# A nanobody against an L-amino acid ligase domain

A tyrosine in a loop, beside strands bearing two phenylalanines, marks the surface of interest on this target, an L-amino acid ligase C-terminal domain-containing protein from Chloroflexota. Every structure and every effect on binding described here came from computation, with nothing measured.

Target: MILRHAIGEEVQSVERDTYAAGVMMIPIPSAGMLKAVKGVEEAEAVPLITGVEITAQLHHLLVPLPEGASYLGFIFARGDTPEAVEEAIRQAHSRLHFEIRREIPVLSMR

Starting nanobody: DVQLVESGGGLVQPGGSLRLSCAASESVLSGSSVAWYRQGPGEQRELVAVINRRGNLVYADSVKGRFTISRDNAKNMVYLLMSNLRPEDTAVYYCNRMNRDPWGQGTQVTVSS

Here is the predicted structure of the unmutated complex.
């Protein structure tokens, strides 16, 4: 809810209180090198999605929590109910494909 | 390497209000998704509120209806207005660009009955 006391206006916060909104912090599923991200346009096209922000960088090493401190990105949605928002986020997440190549231990190579 | 600085915390009675401020050393907050987090004693840091780059607002259920996140692009500031505070809101509050290092020192909010 946004409390507004813009001069003479007492109802601005009601507009934000009449909708549900959500965000997913996209978890890193395994350690490895990020090779590709696909499906962003498809994810953005899912109804109710208000943003897909990919923050992980290609060709950088991914470290899952708790050792890491980052995410692959974020998915935002807004809608009439929390259930619709959560479903939209799950659909958008299912459209994203992160190609991660597992780390090969250097000590095992000659 | 952008440092975010939290301020505005303090001691307040239950039912009171505080406004926390988040400042950046550079004009980066207007183009970023910014969140407030809080961490109580011995607890994990938890997400409280988010404002994304497009102005979409998200709140944790525990604070929805009582807390308001906002951004002032002209001042490069993000705020958290906390109303109707409860003892369980006692925590160190941090602003961050969506869980990115480095974290600031935070600002302590203490709600004591």
């Amino acid at each position: 809810m946004i409390l507004r006391h813009a001069i003479g206006e007492e109802v601005q916060s009601v507009e934000r209180d009449t909708y549900a909104a959500g965000v997913m912090m996209i978890p890193i599923p395994s350690a490895g090198m990020l090779k590709a991200v696909k499906g962003v346009e498809e994810a953005e096209a899912v109804p109710l999605i208000t943003g897909v922000e990919i923050t992980a960088q290609l060709h950088h090493l991914l470290v899952p929590l708790p050792e890491g401190a980052s995410y692959l990105g974020f998915i935002f949605a807004r809608g009439d109910t929390p259930e619709a928002v959560e479903e939209a986020i799950r659909q958008a997440h299912s459209r994203l494909h992160f190609e991660i190549r597992r780390e090969i231990p250097v000590l095992s190579m000659r | 390497d952008v440092q975010l600085v939290e301020s505005g915390g303090g001691l307040v009675q239950p039912g009171g209000s505080l406004r926390l401020s988040c400042a950046a050393s550079e004009s980066v907050l207007s183009g970023s998704s910014v969140a407030w987090y809080r961490q109580g004693p011995g607890e994990q840091r938890e997400l409280v509120a988010v404002i994304n780059r497009r102005g979409n607002l998200v709140y944790a259920d525990s604070v929805k209806g009582r807390f308001t996140i906002s951004r002032d692009n002209a001042k490069n500031m993000v705020y958290l207005l906390m109303s109707n505070l409860r003892p369980e809101d006692t925590a160190v509050y941090y602003c961050n660009r969506m869980n990115r290092d480095p974290w600031g020192q935070g600002t302590q909010v203490t709600v004591s009955s």

Numbering runs sequentially along each chain, without an antibody scheme, and all substitutions were in the binder. The starting design, which had no reliable pose, was the first running best.

## Trial 1

R53E and N56S in CDR2 came with M98T in CDR3, none at a position with known contacts. The set was predicted to be damaging. The variant also lacked a reliable pose, leaving no structural explanation.

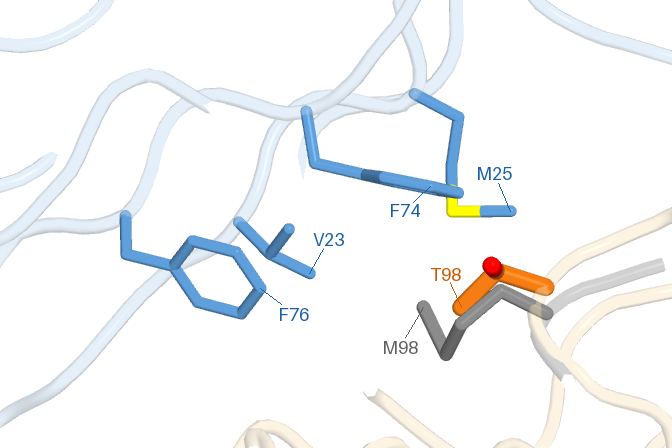
M98T near target Phe74 and Phe76, with the old side chain gray, the new one orange and target residues blue. The close-ups each come from a single predicted structure, whose polar contacts are dashed; some don't hold up in repeat predictions, and the text doesn't count them.

## Trial 2

N99L replaced a CDR3 asparagine that had no assignable partner. This gave a poorer predicted binder, still too uncertainly placed to show why.

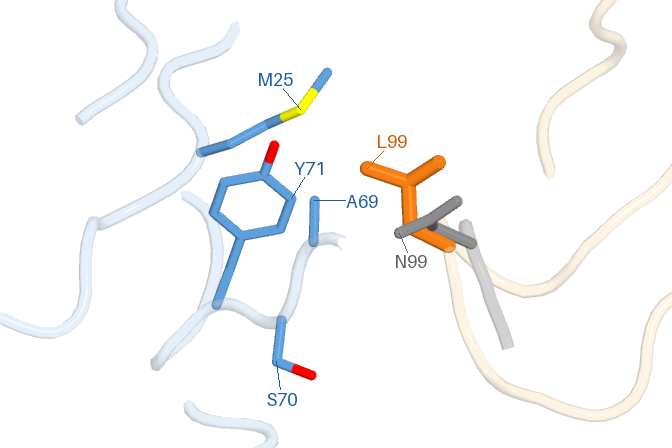
N99L with target Ala69, Ser70 and Tyr71.

## Trial 3

V50W, R53A and V58I altered CDR2, whose contacts were undefined. The modelled interaction got weaker, and again no trustworthy pose emerged.

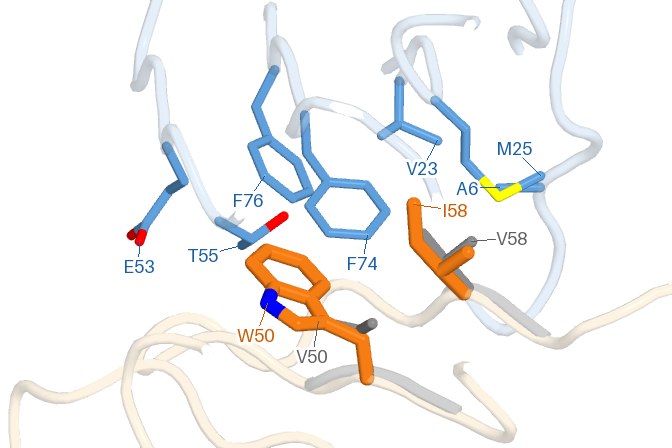
V58I and V50W with target Val23, Phe74 and Phe76, the old binder laid onto the new pose.

## Trial 4

N56L exchanged a CDR2 asparagine, with no established contacts, for leucine. The variant was predicted to bind far more tightly and became the running best. A defined pose appeared, with Leu56 against target Ala21, Phe76 and Arg78. Leucine probably provided a nonpolar anchor on these strands, where burying an amide would be costly.

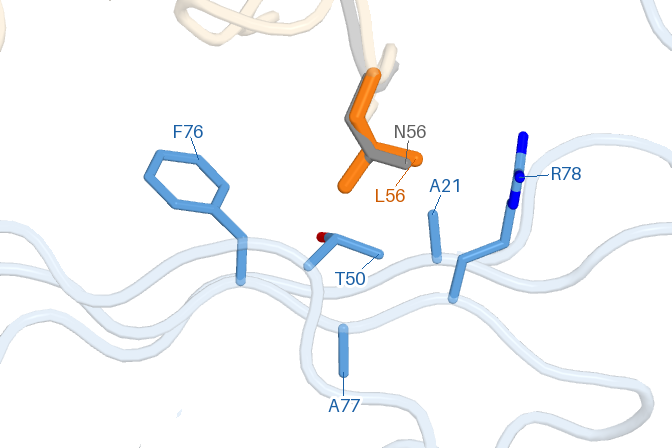
N56L with target Ala21, Phe76 and Arg78.

## Trial 5

Y59L removed a CDR2 tyrosine that lay against target Ile7 and hydrogen-bonded through its backbone to target His5. It was expected to hurt. Leu59 only grazed target Met1, and as the pose moved, binder Leu47, Val58 and Ala60 lost contacts too. The ring may have steadied that particular arrangement.

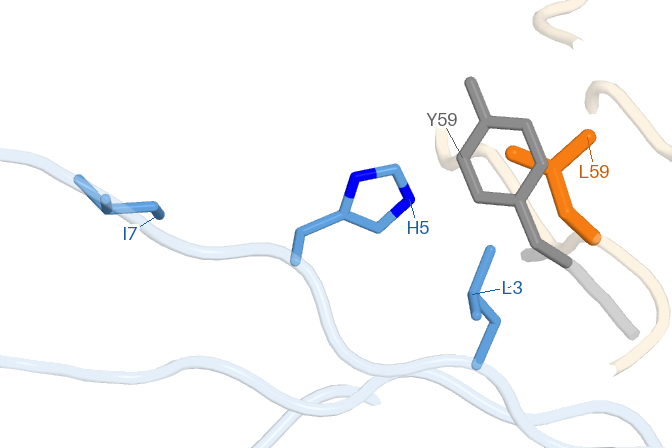
Y59L with target Leu3, His5 and Ile7.

## Trial 6

S32N in CDR1 accompanied N52Q, M98L and N99F. Binder Ser32 had no persistent partner, Asn52 touched target Phe76, and Met98 touched target Phe74. Binder Asn99 rested on target Tyr71 and hydrogen-bonded to the backbone of target Ala69. The combination was predicted to be advantageous and became the running best.

In a shifted pose, Gln52 kept Phe76 and hydrogen-bonded to target Thr50, including its backbone. Leu98 covered target Glu53, Thr55 and Phe74, while Phe99 spread across target Ala69, Ser70, Tyr71 and Phe74. Binder Leu56 traded Phe76 for Thr50, and Asn32 stayed free. Glutamine's longer reach and the added aromatic packing plausibly contributed, but neither was isolated.

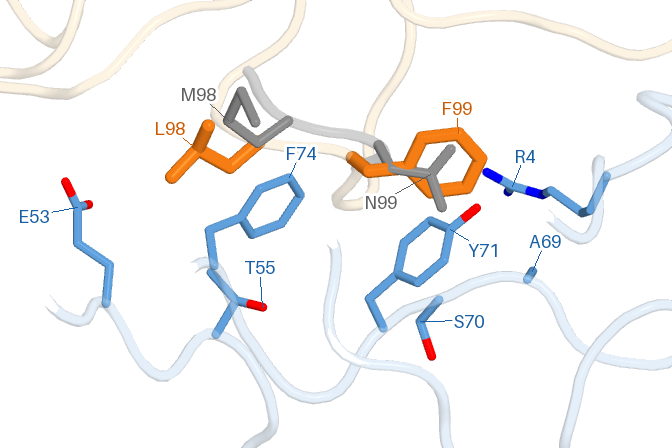
N99F and M98L with target Glu53, Thr55, Tyr71 and Phe74.

## Trial 7

V58I, F99L and R100S changed the residues lying, respectively, on target Ala21 to Val23, on the Tyr71 loop and Phe74, and on Thr55. The result was a much poorer predicted binder. Ile58 added target Phe76, but Leu99 lost Ala69 and Ser70, and Ser100 held nothing steadily. The smaller CDR3 side chains probably covered too little surface.

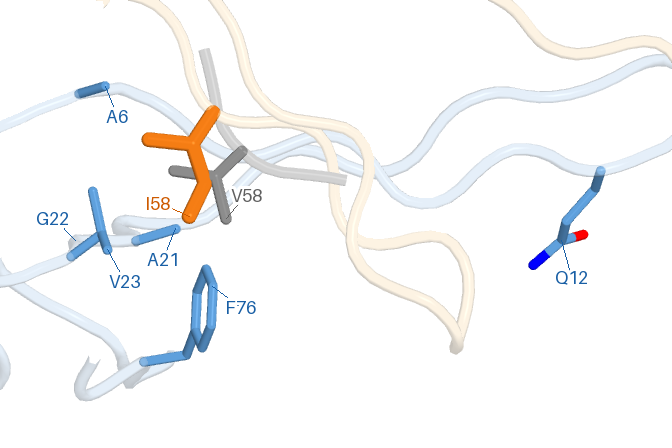
V58I with target Ala21, Gly22, Val23 and Phe76.

## Trial 8

L98F put a ring in place of the leucine on target Glu53, Thr55 and Phe74. The variant was predicted to bind more weakly. Binder Phe98 retained only Thr55, and the displaced binder's Gln52 and Leu56 stopped packing against target Thr50. The ring seemed too bulky for this spot.

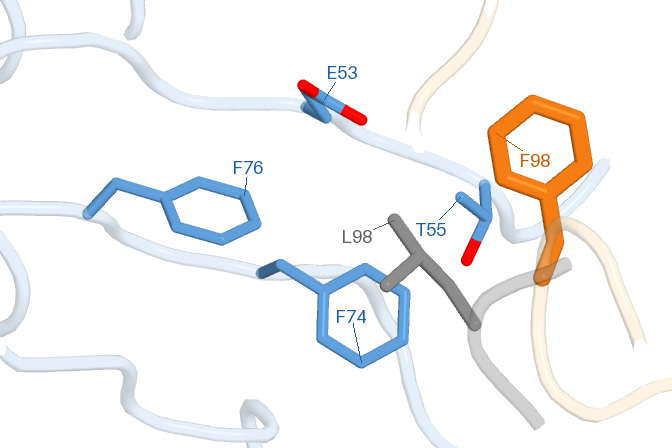
L98F with target Glu53, Thr55 and Phe74.

## Trial 9

L98S made the same leucine small and polar. This was predicted to be damaging. Ser98 kept target Thr55 and Phe74 and gained a hydrogen bond from its backbone to Thr55, but lost target Glu53 as the pose shifted. Together with the phenylalanine result, this suggested a space suited to a medium-sized aliphatic side chain.

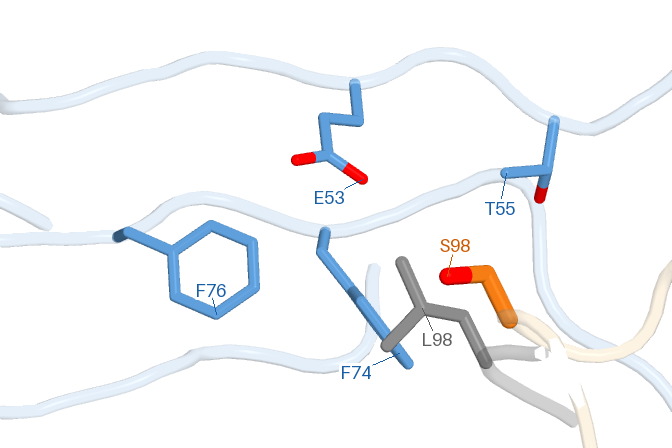
L98S with target Glu53, Thr55 and Phe74.

## Trial 10

Q52L, L57I and L98M replaced the glutamine bonded to target Thr50, a leucine brushing target Ala21, and the leucine over target Phe74. The modelled interaction got much weaker, and the pose became unreliable. Leucine's side chain cannot make glutamine's hydrogen bonds, which is one possible cause.

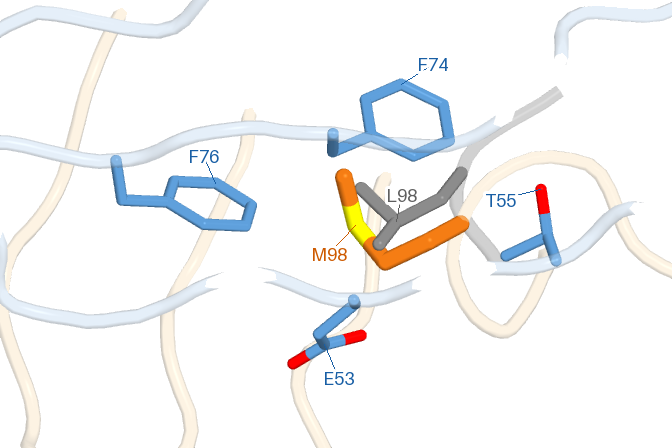
L98M with target Glu53, Thr55 and Phe74.

## Trial 11

S33T, R54A and L98T came together. Binder Ser33 had hydrogen-bonded to target Glu53, Arg54 had skimmed target Thr50, and Leu98 had also touched Glu53. The set was expected to hurt badly. No dependable pose remained, perhaps because both contacts with Glu53 were disturbed at once.

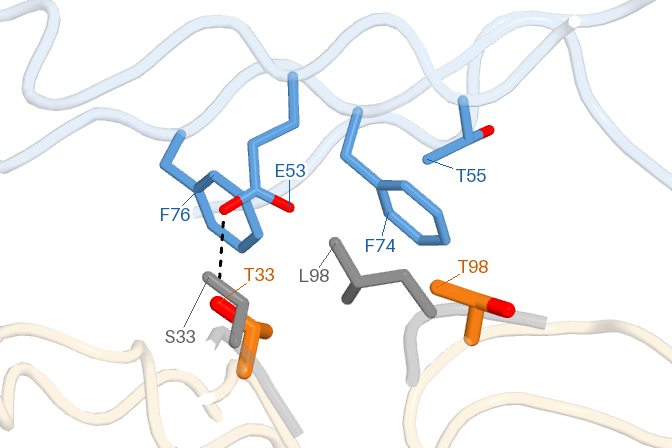
L98T and S33T with target Glu53, Thr55 and Phe74.

## Trial 12

L56R, L98I and F99Y altered the leucine on target Ala21, Thr50 and Arg78, and both CDR3 residues over target Phe74. Predicted binding was far weaker, with no credible pose. Placing a positive charge beside Arg78 may have been unfavorable, though the CDR3 changes could also have been responsible.

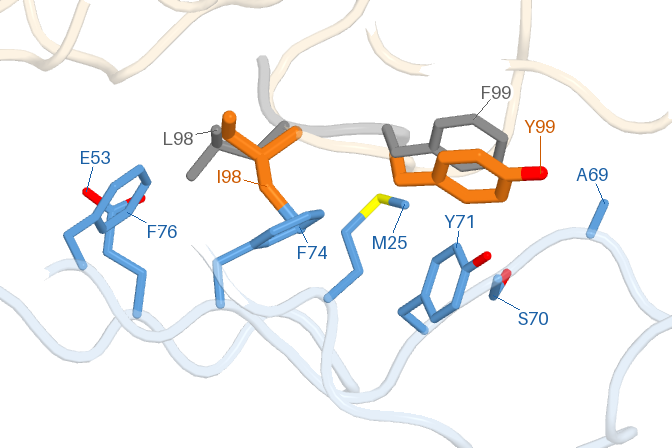
F99Y and L98I with target Glu53, Tyr71 and Phe74.

## Trial 13

R53K, R54G and Y59L changed peripheral CDR2 residues. The arginines only brushed target Glu53 and Thr50, respectively, and binder Tyr59 no longer had a steady partner. This was a better predicted binder and became the running best.

Lys53 still grazed Glu53, while Gly54 and Leu59 made no lasting contact, so their contacts did not explain the gain. The pose shifted, and binder Leu56 now also reached target Tyr19. Y59L was probably acceptable here because the tyrosine had already lost the contacts it made before trial 5.

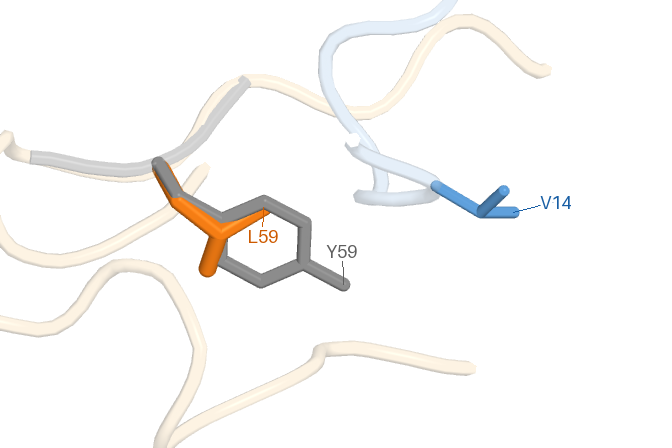
Y59L with target Val14.

## Trial 14

Q52L, L56R, L98E and F99G replaced the hydrogen-bonding partner of target Thr50, the leucine beside target Arg78, and the CDR3 pair on target Phe74. They were predicted to be severely damaging, and no clear pose survived. Like charges may have met at target Arg78 and Glu53, while glycine offered no side chain for packing.

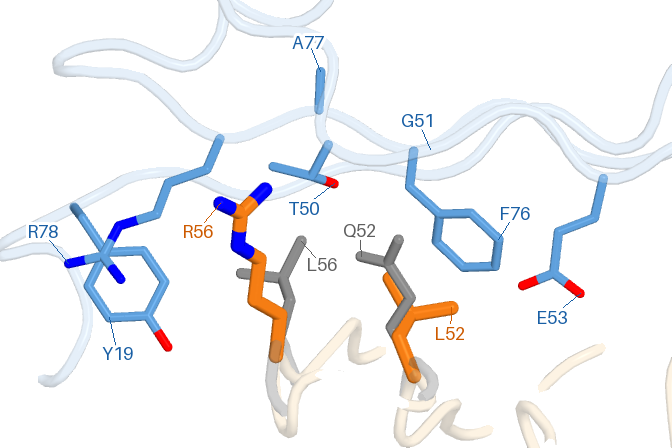
L56R and Q52L with target Tyr19, Thr50 and Arg78, the variant laid onto the earlier design's pose.

## Trial 15

L56F, L98Y and F99Y enlarged the residue on target Tyr19, Ala21, Thr50 and Arg78, along with the pair on target Phe74. The variant was predicted to bind much more weakly. Binder Phe56 lost Tyr19 and Ala21, Tyr98 kept only target Thr55, and Tyr99 left Phe74. The extra bulk apparently prevented close seating, echoing L98F.

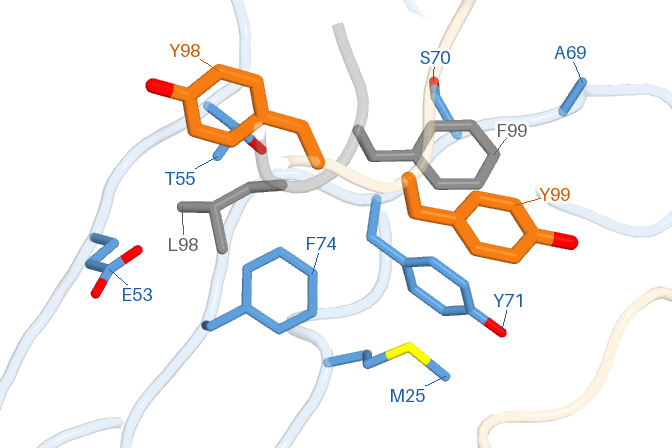
F99Y and L98Y with target Thr55, Tyr71 and Phe74.

## Trial 16

V58F changed the valine on target Ala21 to Val23, while L98I, F99Q and R100L changed the CDR3 stretch covering target Glu53, Thr55, Phe74 and the Tyr71 loop. This produced a far poorer predicted binder. Phe58 reached target Phe76, but binder Leu56 lost Ala21 and Ile98 lost Glu53. Gln99 hydrogen-bonded to the Tyr71 backbone yet gave up Ala69 and Phe74, probably a poor exchange for aromatic packing.

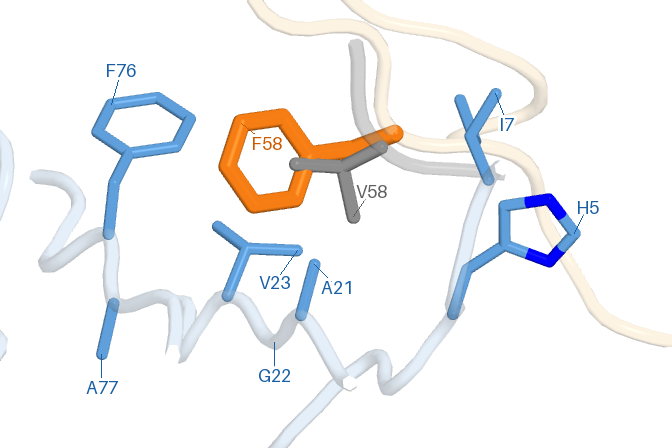
V58F with target Ala21, Gly22, Val23 and Phe76.

## Trial 17

Q52R, K53R and V58M replaced the glutamine on target Thr50 and Phe76, the lysine grazing target Glu53, and the valine on target Ala21 to Val23. The modelled interaction became much weaker. Both arginines formed salt bridges with Glu53 and Met58 reached Phe76, but Arg52 lacked the bond to Thr50's backbone, and binder Leu56 left target Ala21 and Arg78. The new charge pairs apparently could not compensate for a loosened anchor.

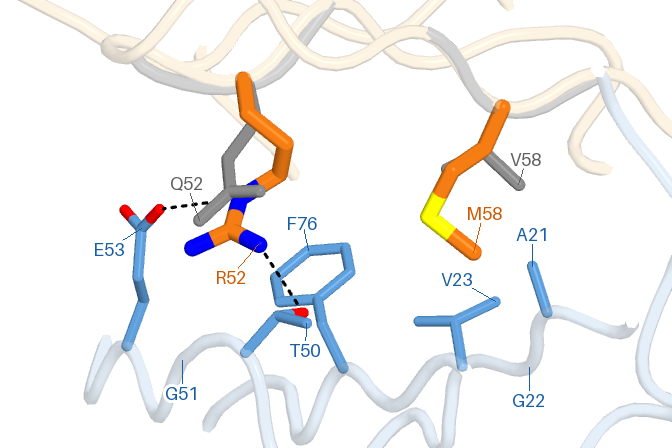
V58M and Q52R with target Val23, Thr50, Glu53 and Phe76, the old binder laid onto the new pose.

## Trial 18

V50A trimmed the CDR2 valine resting on target Phe76. It was expected to hurt. Ala50 scarcely reached the ring, suggesting that valine's methyl groups had filled useful space.

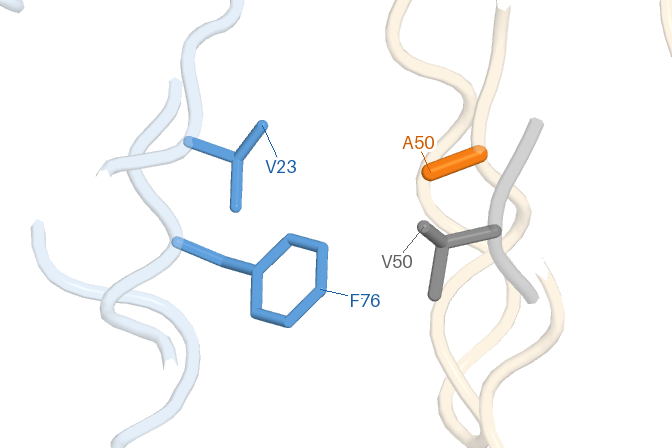
V50A with target Val23 and Phe76.

## What the target wants

The best design overall came from trial 13 and carried S32N, N52Q, R53K, R54G, N56L, Y59L, M98L and N99F. It had a confidently modelled interface and was predicted to bind far more tightly than the start.

Final nanobody: DVQLVESGGGLVQPGGSLRLSCAASESVLSGNSVAWYRQGPGEQRELVAVIQKGGLLVLADSVKGRFTISRDNAKNMVYLLMSNLRPEDTAVYYCNRLFRDPWGQGTQVTVSS

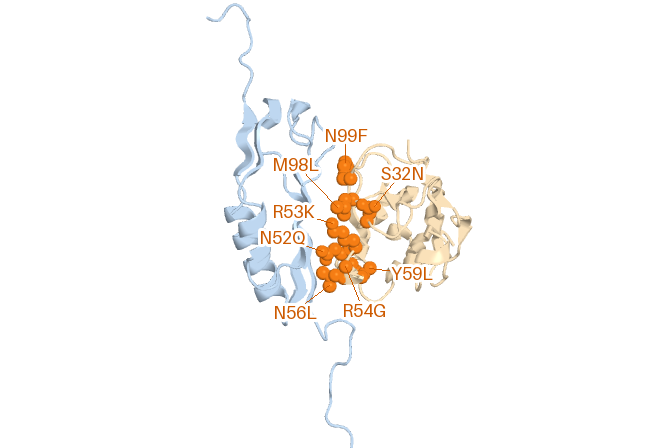
The final complex, with the target pale blue, the binder pale orange and side chains that differ from the start as orange spheres.

The predictions favored closely fitted nonpolar side chains across the target's strands. Single substitutions supported binder Leu56 on target Tyr19, Ala21, Thr50 and Arg78, binder Val50 on target Phe76, and binder Leu98 on target Glu53, Thr55 and Phe74.

Grouped substitutions pointed less firmly to binder Phe99 between the target's Tyr71 loop and Phe74, a compact Val58 on target Ala21 to Val23, and Gln52 hydrogen-bonding to target Thr50. Binder Ser33, Leu47 and Arg100 completed the interface at target Glu53, Met25 and Thr55, respectively.

The predictions argued against shrinking binder position 50 and against a ring or a small polar residue at 98. More tentatively, they disfavored charge or bulk at 56, larger residues at 58, and replacing Gln52 or Phe99. They gave no support for trading this packing for extra salt bridges or hydrogen bonds.